Scientist: How does a small helical binder hold a surface that mixes charged side chains with exposed tyrosines and methionines? It has to cover the greasy parts while leaving the charges water or a partner. Our target is a PadR family transcriptional regulator from Eubacteriales.

Its sequence is: MIELIILGFLSYNYPLTLYDIKMAMKKSTEYFASTSQGALHPALVKLNQNGYVKIKEEIKNNRTKKLYSITDAGRERFSELMRQDMGSDKYKSTQLLKMFFFNELSKEEQVHSINTHIMHFQDMEQNLTNIRKEGKVRLDEMGASFKNYKPAKYENDALEFGLAYANFVISWFSDYLKRIEEET

The starting minibinder, 91 residues long, is: MTREELIAFANEHFPEFSEEQKEELVDDVLFFLKQIGAKRLTKKELYLAFRYAAEGVLGNGASKFFWTFFLAHYIGQLKREAGLNDDYLEN

This is the structural model for those sequences.
């Protein structure tokens, strides 16, 4: 997973620092890919050792700056990963696990748990909406569109799925909350 | 493009920045040009490169790096579609 993400960002042929990759992930893939941020640096080391990524060190303002770039072998590896059958997604939900054992909680505690979960997805919906709005503004500034710049189209398609998913979770748990509140 | 040309551009289009800030903007734009191997940019492309660099000076550094690489990728696509090369050009 982390290998695919790193090679994907480097496939744009623009050298990136560790910080650049981390921030690109934060503004995009973190909303739908389950990866540890602590895994990023070890993964870059391994990709370099395997010949998929090269490192160029530059000195700027008396500080060493490491720039990562994809190699030809790395681009071939990325294409292989994109063609692999990655299997089915495994659905994981801490909230569903808690609901399985909700008998341990009072009704008021159950309601609080559900409302907290809804709140997290409302935050996700807000963040993704802001990213979509900013992205459209930036595309317009560049004179780009989904018709003439396909990478932006596919990134937006993933973002729209994330919004639909957040809306589904909010709607389902809001209805569930009503059912719980109506129970005696 | 020379450093002097970029400073003149910054003075014309980004006068709200201090002289020190303008030097930082020019440094970032020179880095951008070097990384994409482009010798020449349109005025619009150059303006966007400066504006995205300015986000870093204003404390929005994460957005700067994200949108800078989007700009570089899109410029590269346009040049390839127009039959222009992304090759590094030496003078």
């Amino acid at each position: 997973m982390i290998e695919l993400i790193i090679l994907g960002f480097l496939s744009y042929n623009y050298p990136l620092t560790l910080y650049d990759i981390k921030m690109a992930m934060k503004k995009s893939t973190e909303y739908f890919a389950s990866t540890s941020q602590g895994a990023l640096h070890p993964a870059l080391v391994k990709l370099n050792q395997n010949g998929y990524v090269k490192i160029k060190e530059e000195i700027k303002n008396n500080r060493t700056k490491k720039l990562y770039s994809i190699t030809d072998a790395g681009r071939e590896r990325f294409s292989e990963l994109m063609r692999q059958d990655m299997g089915s997604d495994k659905y994981k939900s801490t909230q569903l696990l808690k609901m399985f054992f909700f008998n341990e909680l009072s009704k008021e505690e159950q309601v609080h748990s559900i409302n907290t979960h809804i709140m997290h997805f409302q935050d996700m919906e807000q963040n993704l909406t802001n990213i979509r709005k900013e992205g459209k503004v930036r595309l317009d500034e560049m004179g780009a569109s989904f018709k003439n710049y396909k990478p932006a189209k596919y990134e937006n398609d993933a973002l729209e799925f994330g919004l639909a998913y957040a809306n589904f979770v909010i709607s389902w748990f809001s209805d569930y909350l009503k059912r719980i509140e109506e129970e005696t | 493009m020379t450093r002097e040309e970029l400073i003149a551009f910054a003075n014309e289009h980004f006068p709200e920045f201090s002289e020190e800030q303008k030097e930082e903007l020019v440094d970032d734009v020179l880095f951008f040009l070097k990384q994409i191997g482009a010798k020449r940019l349109t005025k619009k492309e150059l303006y966007l490169a400066f504006r995205y660099a300015a986000e870093g000076v204003l404390g929005n550094g994460a957005s700067k790096f994200f949108w800078t690489f989007f700009l570089a990728h899109y410029i590269g696509q346009l040049k390839r579609e127009a039959g222009l090369n992304d090759d590094y050009l030496e003078n």

Colleague: All the structures and binding effects here are computational predictions, with no experimental measurements behind them.

Scientist: Does the first step, R51K with G61E, cost us anything in binding?

Colleague: No, predicted binding improves greatly, and this becomes the current lead. In the binder's third helix, Arg51 pairs with target Glu141 but sits near the positive target Arg138. Lys51 keeps the salt bridge and may ease that repulsion. In the fourth helix, Glu61 grazes target Tyr19, where glycine has no lasting contact, and binder Phe66 gains target Lys27. Neither swap can take the credit alone.

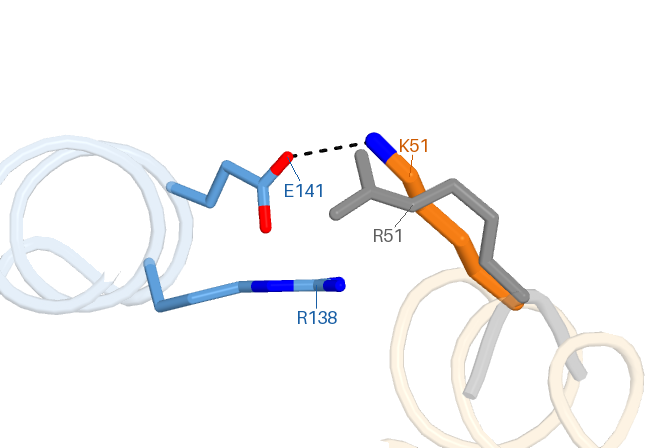
R51K beside target Arg138 and Glu141, with the old side chain gray, the new one orange and target residues blue. Dashes in these pictures mark polar contacts in a single prediction; the text follows the consensus of the predictions, so the two can differ.

Scientist: Pick the word for binding with K44Q and E61V: stronger or weaker?

Colleague: Much weaker, by prediction. Binder Lys44 lies against target Met142 and hydrogen-bonds to the backbone of target Glu141, while binder Glu61 brushes target Tyr19. Both swaps remove a charge, but the variant has no reliable placement on the target, so I can't say which hurts.

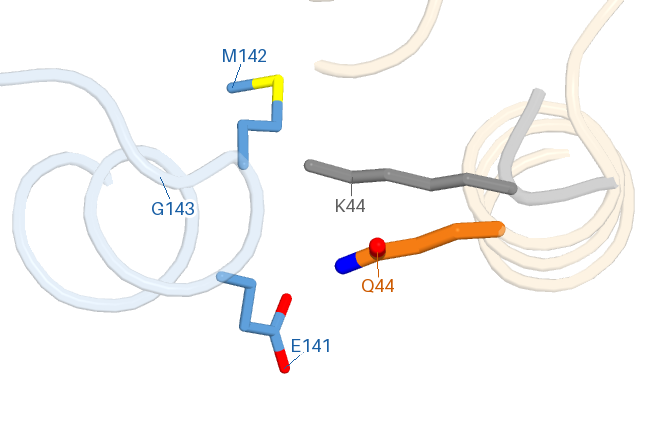
K44Q near target Glu141, Met142 and Gly143.

Scientist: Would D27Q strengthen the binder's grip?

Colleague: No, it weakens the predicted grip. Aspartate and glutamine at this second-helix position both just skim target Asn61. Farther off, binder Trp67 loses contact with target Met142. The negative charge may matter, but the local contacts don't explain the result.

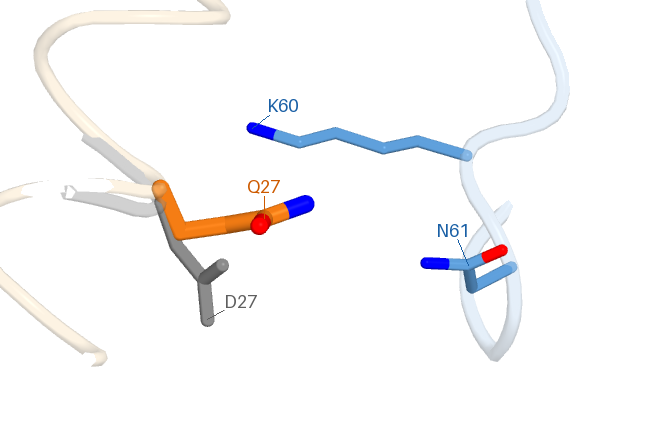
D27Q near target Lys60 and Asn61, with the old binder laid onto the new pose.

Scientist: Is binding gained or reduced with W67E and Q77L?

Colleague: Sharply reduced in the model. Binder Trp67 covers target Glu134, Gly135, Arg138 and Met142 and hydrogen-bonds to that glutamate. Binder Gln77 bonds to the backbone of target Asn148. The new contacts are uncertain, but glutamate lacks tryptophan's broad face and a leucine side chain cannot hydrogen-bond, so either could be responsible.

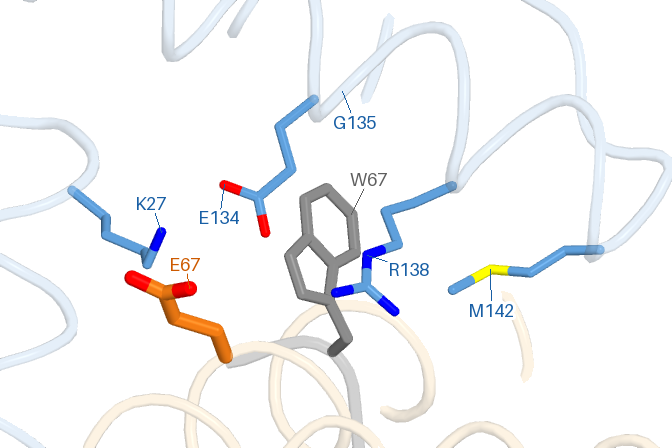
W67E laid onto the earlier pose, near target Glu134, Gly135, Arg138 and Met142.

Scientist: Do H13N and D27E strengthen or weaken the complex?

Colleague: Neither; computed binding is about the same, so the current lead stays. Binder position 13, in the first helix, has no persistent target contact with either residue. Glu27 gives up the faint touch on target Asn61 but keeps the charge, which fits the idea that charge matters more there.

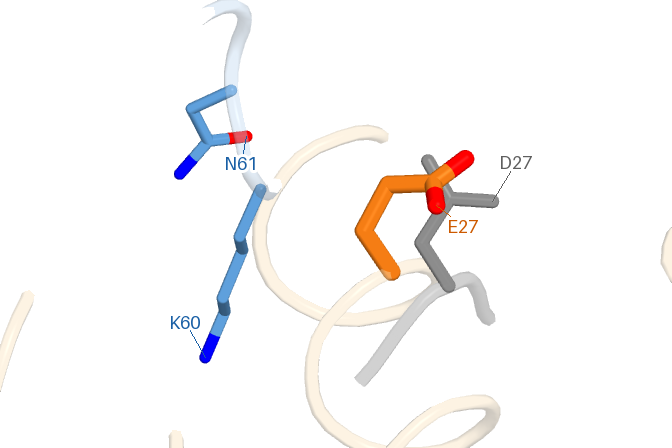
D27E near target Lys60 and Asn61.

Scientist: Do D27L and L48K cost us any binding?

Colleague: Yes, the predicted loss is large, with no dependable bound arrangement. Binder Leu48 rests against target Glu141 and Met142. Lysine might seem a partner for the glutamate, but probably makes a poorer cover for the methionine. Binder Asp27, by target Asn61, also loses its charge, so the blame may be shared.

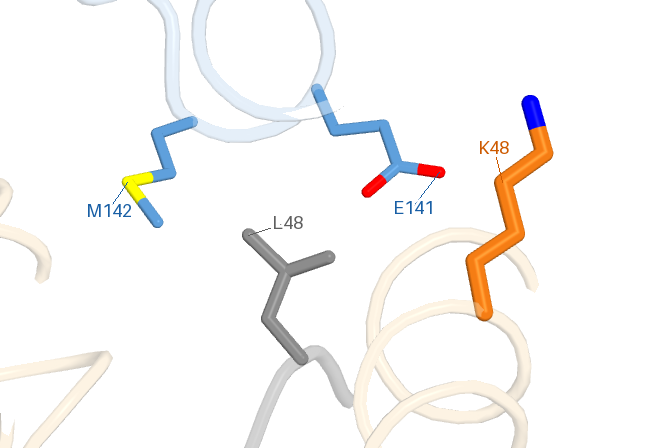
L48K laid onto the earlier pose, beside target Glu141 and Met142.

Scientist: Stronger or weaker with E61L and Q77F?

Colleague: Far weaker, the model says. Binder Gln77 leans on target Tyr149 while bonding to the target backbone at Asn148, and a phenyl ring cannot supply that bond. Leucine also removes the binder's charge near target Tyr19. Both are plausible causes, though the variant's position is too uncertain to inspect.

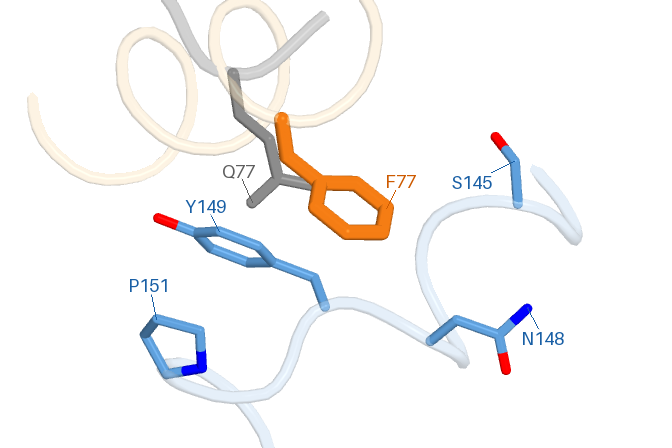
Q77F near target Asn148, Tyr149 and Pro151.

Scientist: Would F65I tighten the hold on the target?

Colleague: Yes, it strengthens predicted binding and joins the current lead. In the binder's fourth helix, Phe65 meets only target Asp20, whereas Ile65 also contacts target Tyr19 and Met23. The compact, branched side chain seems to fit this target helix better than a flat ring. Binder Lys51 and Thr68 also settle against target Glu141 and Tyr14, respectively.

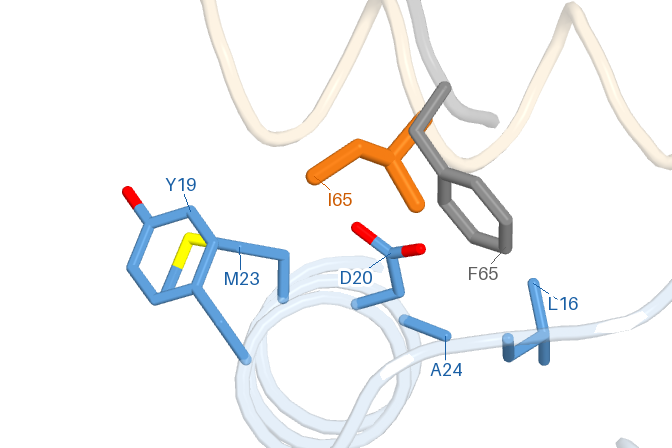
F65I among target Tyr19, Asp20 and Met23.

Scientist: Is binding gained or reduced with L71F and Y74I?

Colleague: Greatly reduced, by prediction. Binder position 71 touches target Met142 either way. Binder Ile74 keeps tyrosine's contacts with target Met142, Ala144 and Tyr149, but not its hydrogen bond to the target backbone at Gly143. Binder Gln77 loses its backbone bond too, and Lys51 its packing. The missing bonds may matter, though the bulkier Phe71 could contribute.

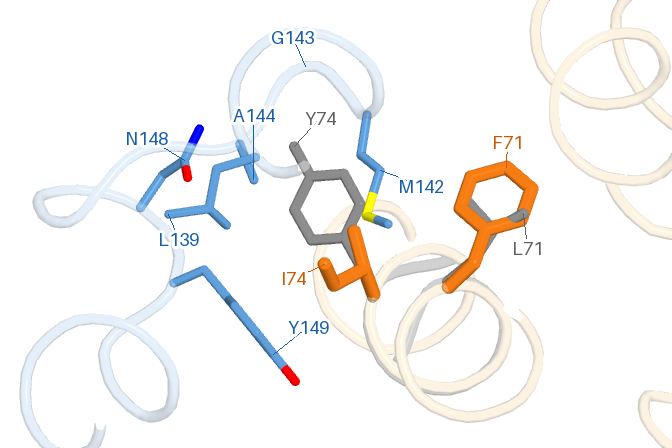
Y74I and L71F near target Met142, Gly143, Ala144 and Tyr149.

Scientist: Do K34Y and T68V strengthen or weaken the complex?

Colleague: They weaken the modelled complex severely, leaving no trustworthy placement. Binder Lys34 forms a salt bridge with target Glu58, which tyrosine cannot replace. Binder Thr68 sits against target Tyr14, and valine keeps its shape without the hydroxyl. Losing the charge pair is a reasonable suspect, but this step doesn't isolate it.

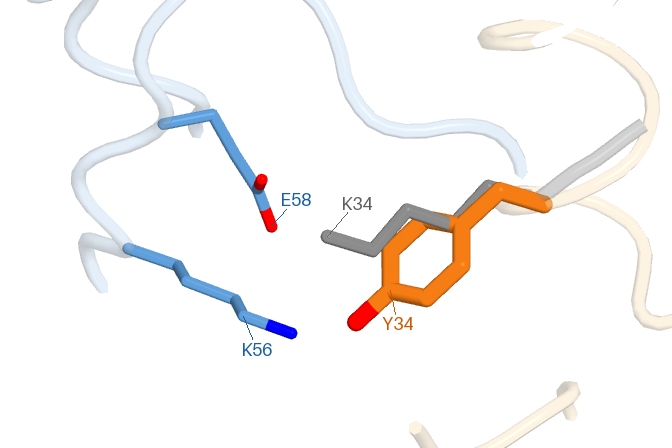
K34Y laid onto the earlier pose, near target Lys56 and Glu58.

Scientist: Does Y52F cost us anything?

Colleague: No, predicted binding holds, though the current lead keeps Tyr52. Either ring lies on target Arg138 and Met142, and only tyrosine hydrogen-bonds to target Glu141, so the packing appears to matter more. Elsewhere, target Lys60 trades a salt bridge with binder Asp28 for contact with binder Phe31, and binder Ser63 loses its bond to target Arg138.

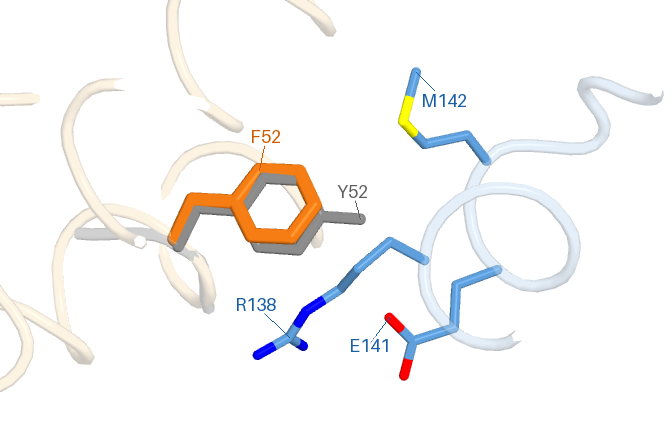
Y52F beside target Arg138, Glu141 and Met142.

Scientist: Which word fits F32V with L48N: stronger or weaker?

Colleague: Weaker, by a wide computed margin. Binder Phe32 contacts target Tyr14, and binder Leu48 covers target Glu141 and Met142. No clear bound structure emerges, but a smaller valine and a polar asparagine would presumably strip nonpolar cover from both patches.

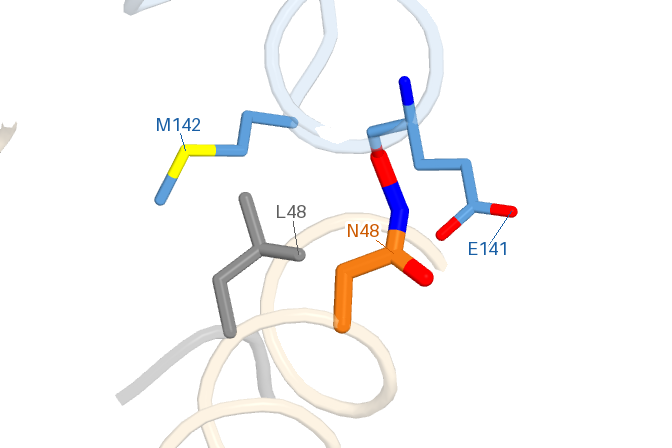
L48N beside target Glu141 and Met142.

Scientist: Would W67E with N91I strengthen the grip?

Colleague: No, the expected grip is far weaker. Binder Glu67 only grazes target Arg138, giving up tryptophan's broad packing and its bond to target Glu134. Binder Tyr52 and Glu55 lose their contacts with that arginine, and binder Ser63 its bond to that glutamate. Position 91, at the binder's tail, has no stable contact either way, so losing Trp67 is the likelier cause.

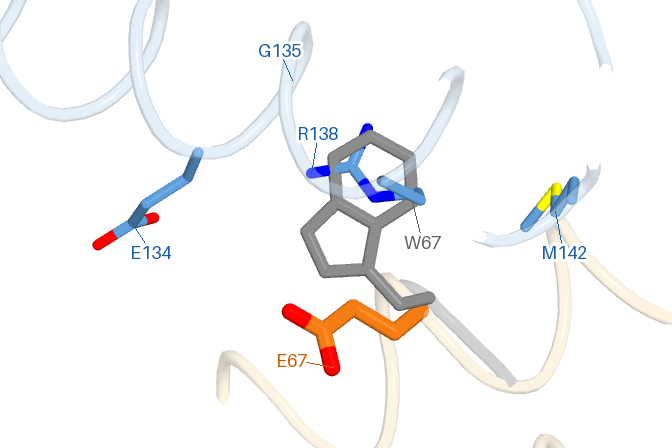
W67E near target Glu134, Gly135, Arg138 and Met142.

Scientist: Is binding gained or reduced with Y74L?

Colleague: Reduced, in the prediction. Binder Leu74 still meets target Met142 and Tyr149, but loses target Ala144 and the backbone bond at Gly143. Binder Gln77 again lets go of target Asn148. This single swap suggests that tyrosine's reach and hydroxyl help secure the target loop.

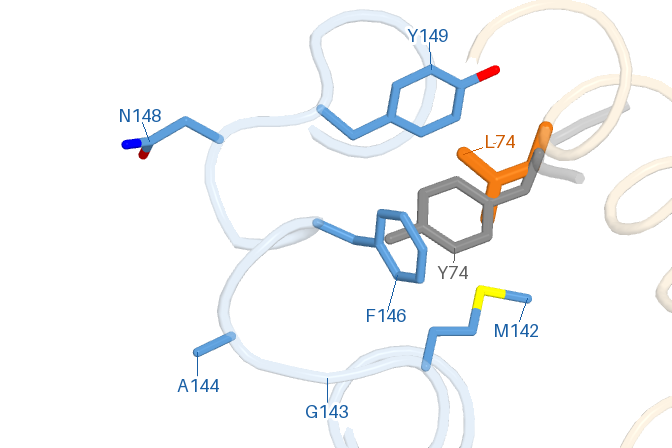
Y74L near target Met142, Gly143, Ala144, Asn148 and Tyr149.

Scientist: Do F69L and F70H strengthen or weaken the complex?

Colleague: They strengthen it in the model, and both enter the current lead. Binder Leu69 keeps target Tyr12 and Tyr14 while releasing Phe9, Leu16 and Ala24. Binder His70 packs less widely than phenylalanine, but stays on target Tyr12 and Tyr149 and adds hydrogen bonds to target Tyr149 and Glu155. A polar ring may suit those neighbors, though the swaps aren't separated. Binder Phe66 and His73 gain packing, while Trp67 and His73 lose hydrogen bonds.

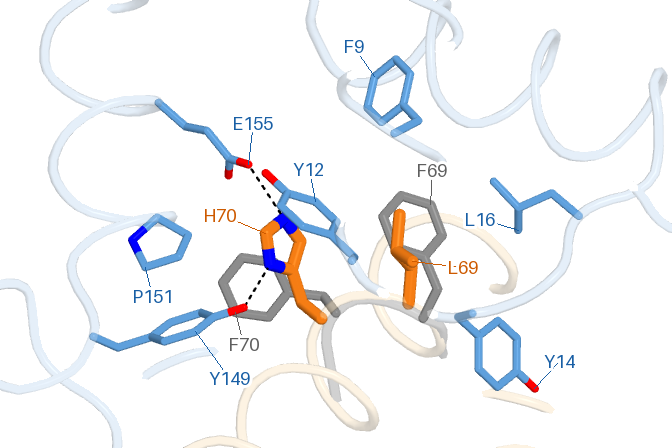
F70H and F69L among target Tyr12, Tyr14, Tyr149 and Glu155.

Scientist: Is there a binding cost to A62L with L69M?

Colleague: No, predicted binding stays about level, and the current lead is unchanged. Binder Leu62 keeps alanine's contact with target Met23 and exchanges target Lys27 for Lys26. Binder Met69 reaches target Phe9 and Leu16 as well as Tyr12 and Tyr14. Touching more of this patch apparently brings no net benefit here.

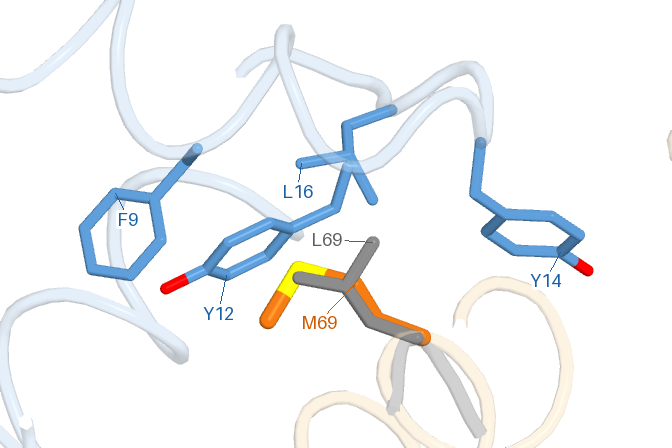
L69M among target Phe9, Tyr12, Tyr14 and Leu16.

Scientist: Which design comes out best overall?

Colleague: The one carrying R51K, G61E, F65I, F69L and F70H. It is predicted to bind far better than the start, with a confidently modelled interface.

Its sequence is: MTREELIAFANEHFPEFSEEQKEELVDDVLFFLKQIGAKRLTKKELYLAFKYAAEGVLGNEASKIFWTLHLAHYIGQLKREAGLNDDYLEN

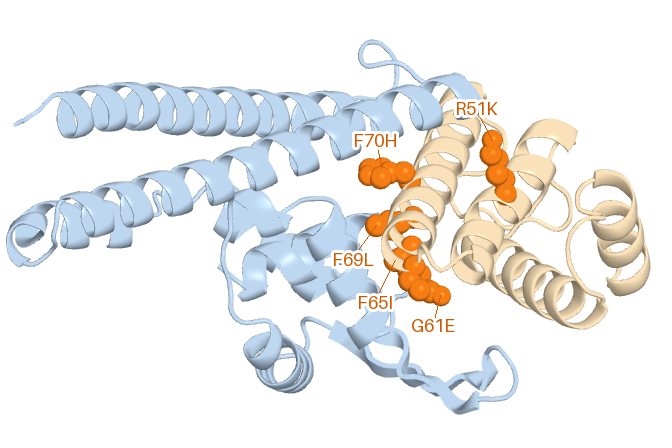
The whole final complex, with the target pale blue, the binder pale orange and side chains that differ from the start as orange spheres.

Scientist: So what does this target want from a binder?

Colleague: The predictions favor a fourth helix that combines packing with well-placed hydrogen bonds. That means a broad Trp67 over target Gly135 and Arg138, Tyr74 and probably Gln77 bonding to the target's loop backbone, and a branched Ile65 by target Asp20 and Met23. Leu69 and His70 are favored as a pair among the target's tyrosines, and Lys51 with Glu61 as another pair, although Lys51 ends up near the like charge of target Arg138.

From the binder's third helix, they favor nonpolar Leu48 and an aromatic ring at 52 over target Met142, with Lys44 alongside. From the second, they favor Phe32 on target Tyr14, Lys34 facing target Glu58, and an acidic residue at 27. The evidence for positions 32, 34, 44, 48 and 77 comes only from paired swaps.

The modelled results argue against an acid at binder position 67, aliphatic replacements for Tyr74 and, less certainly, polar residues at 48 or greasy ones at 61 and 77.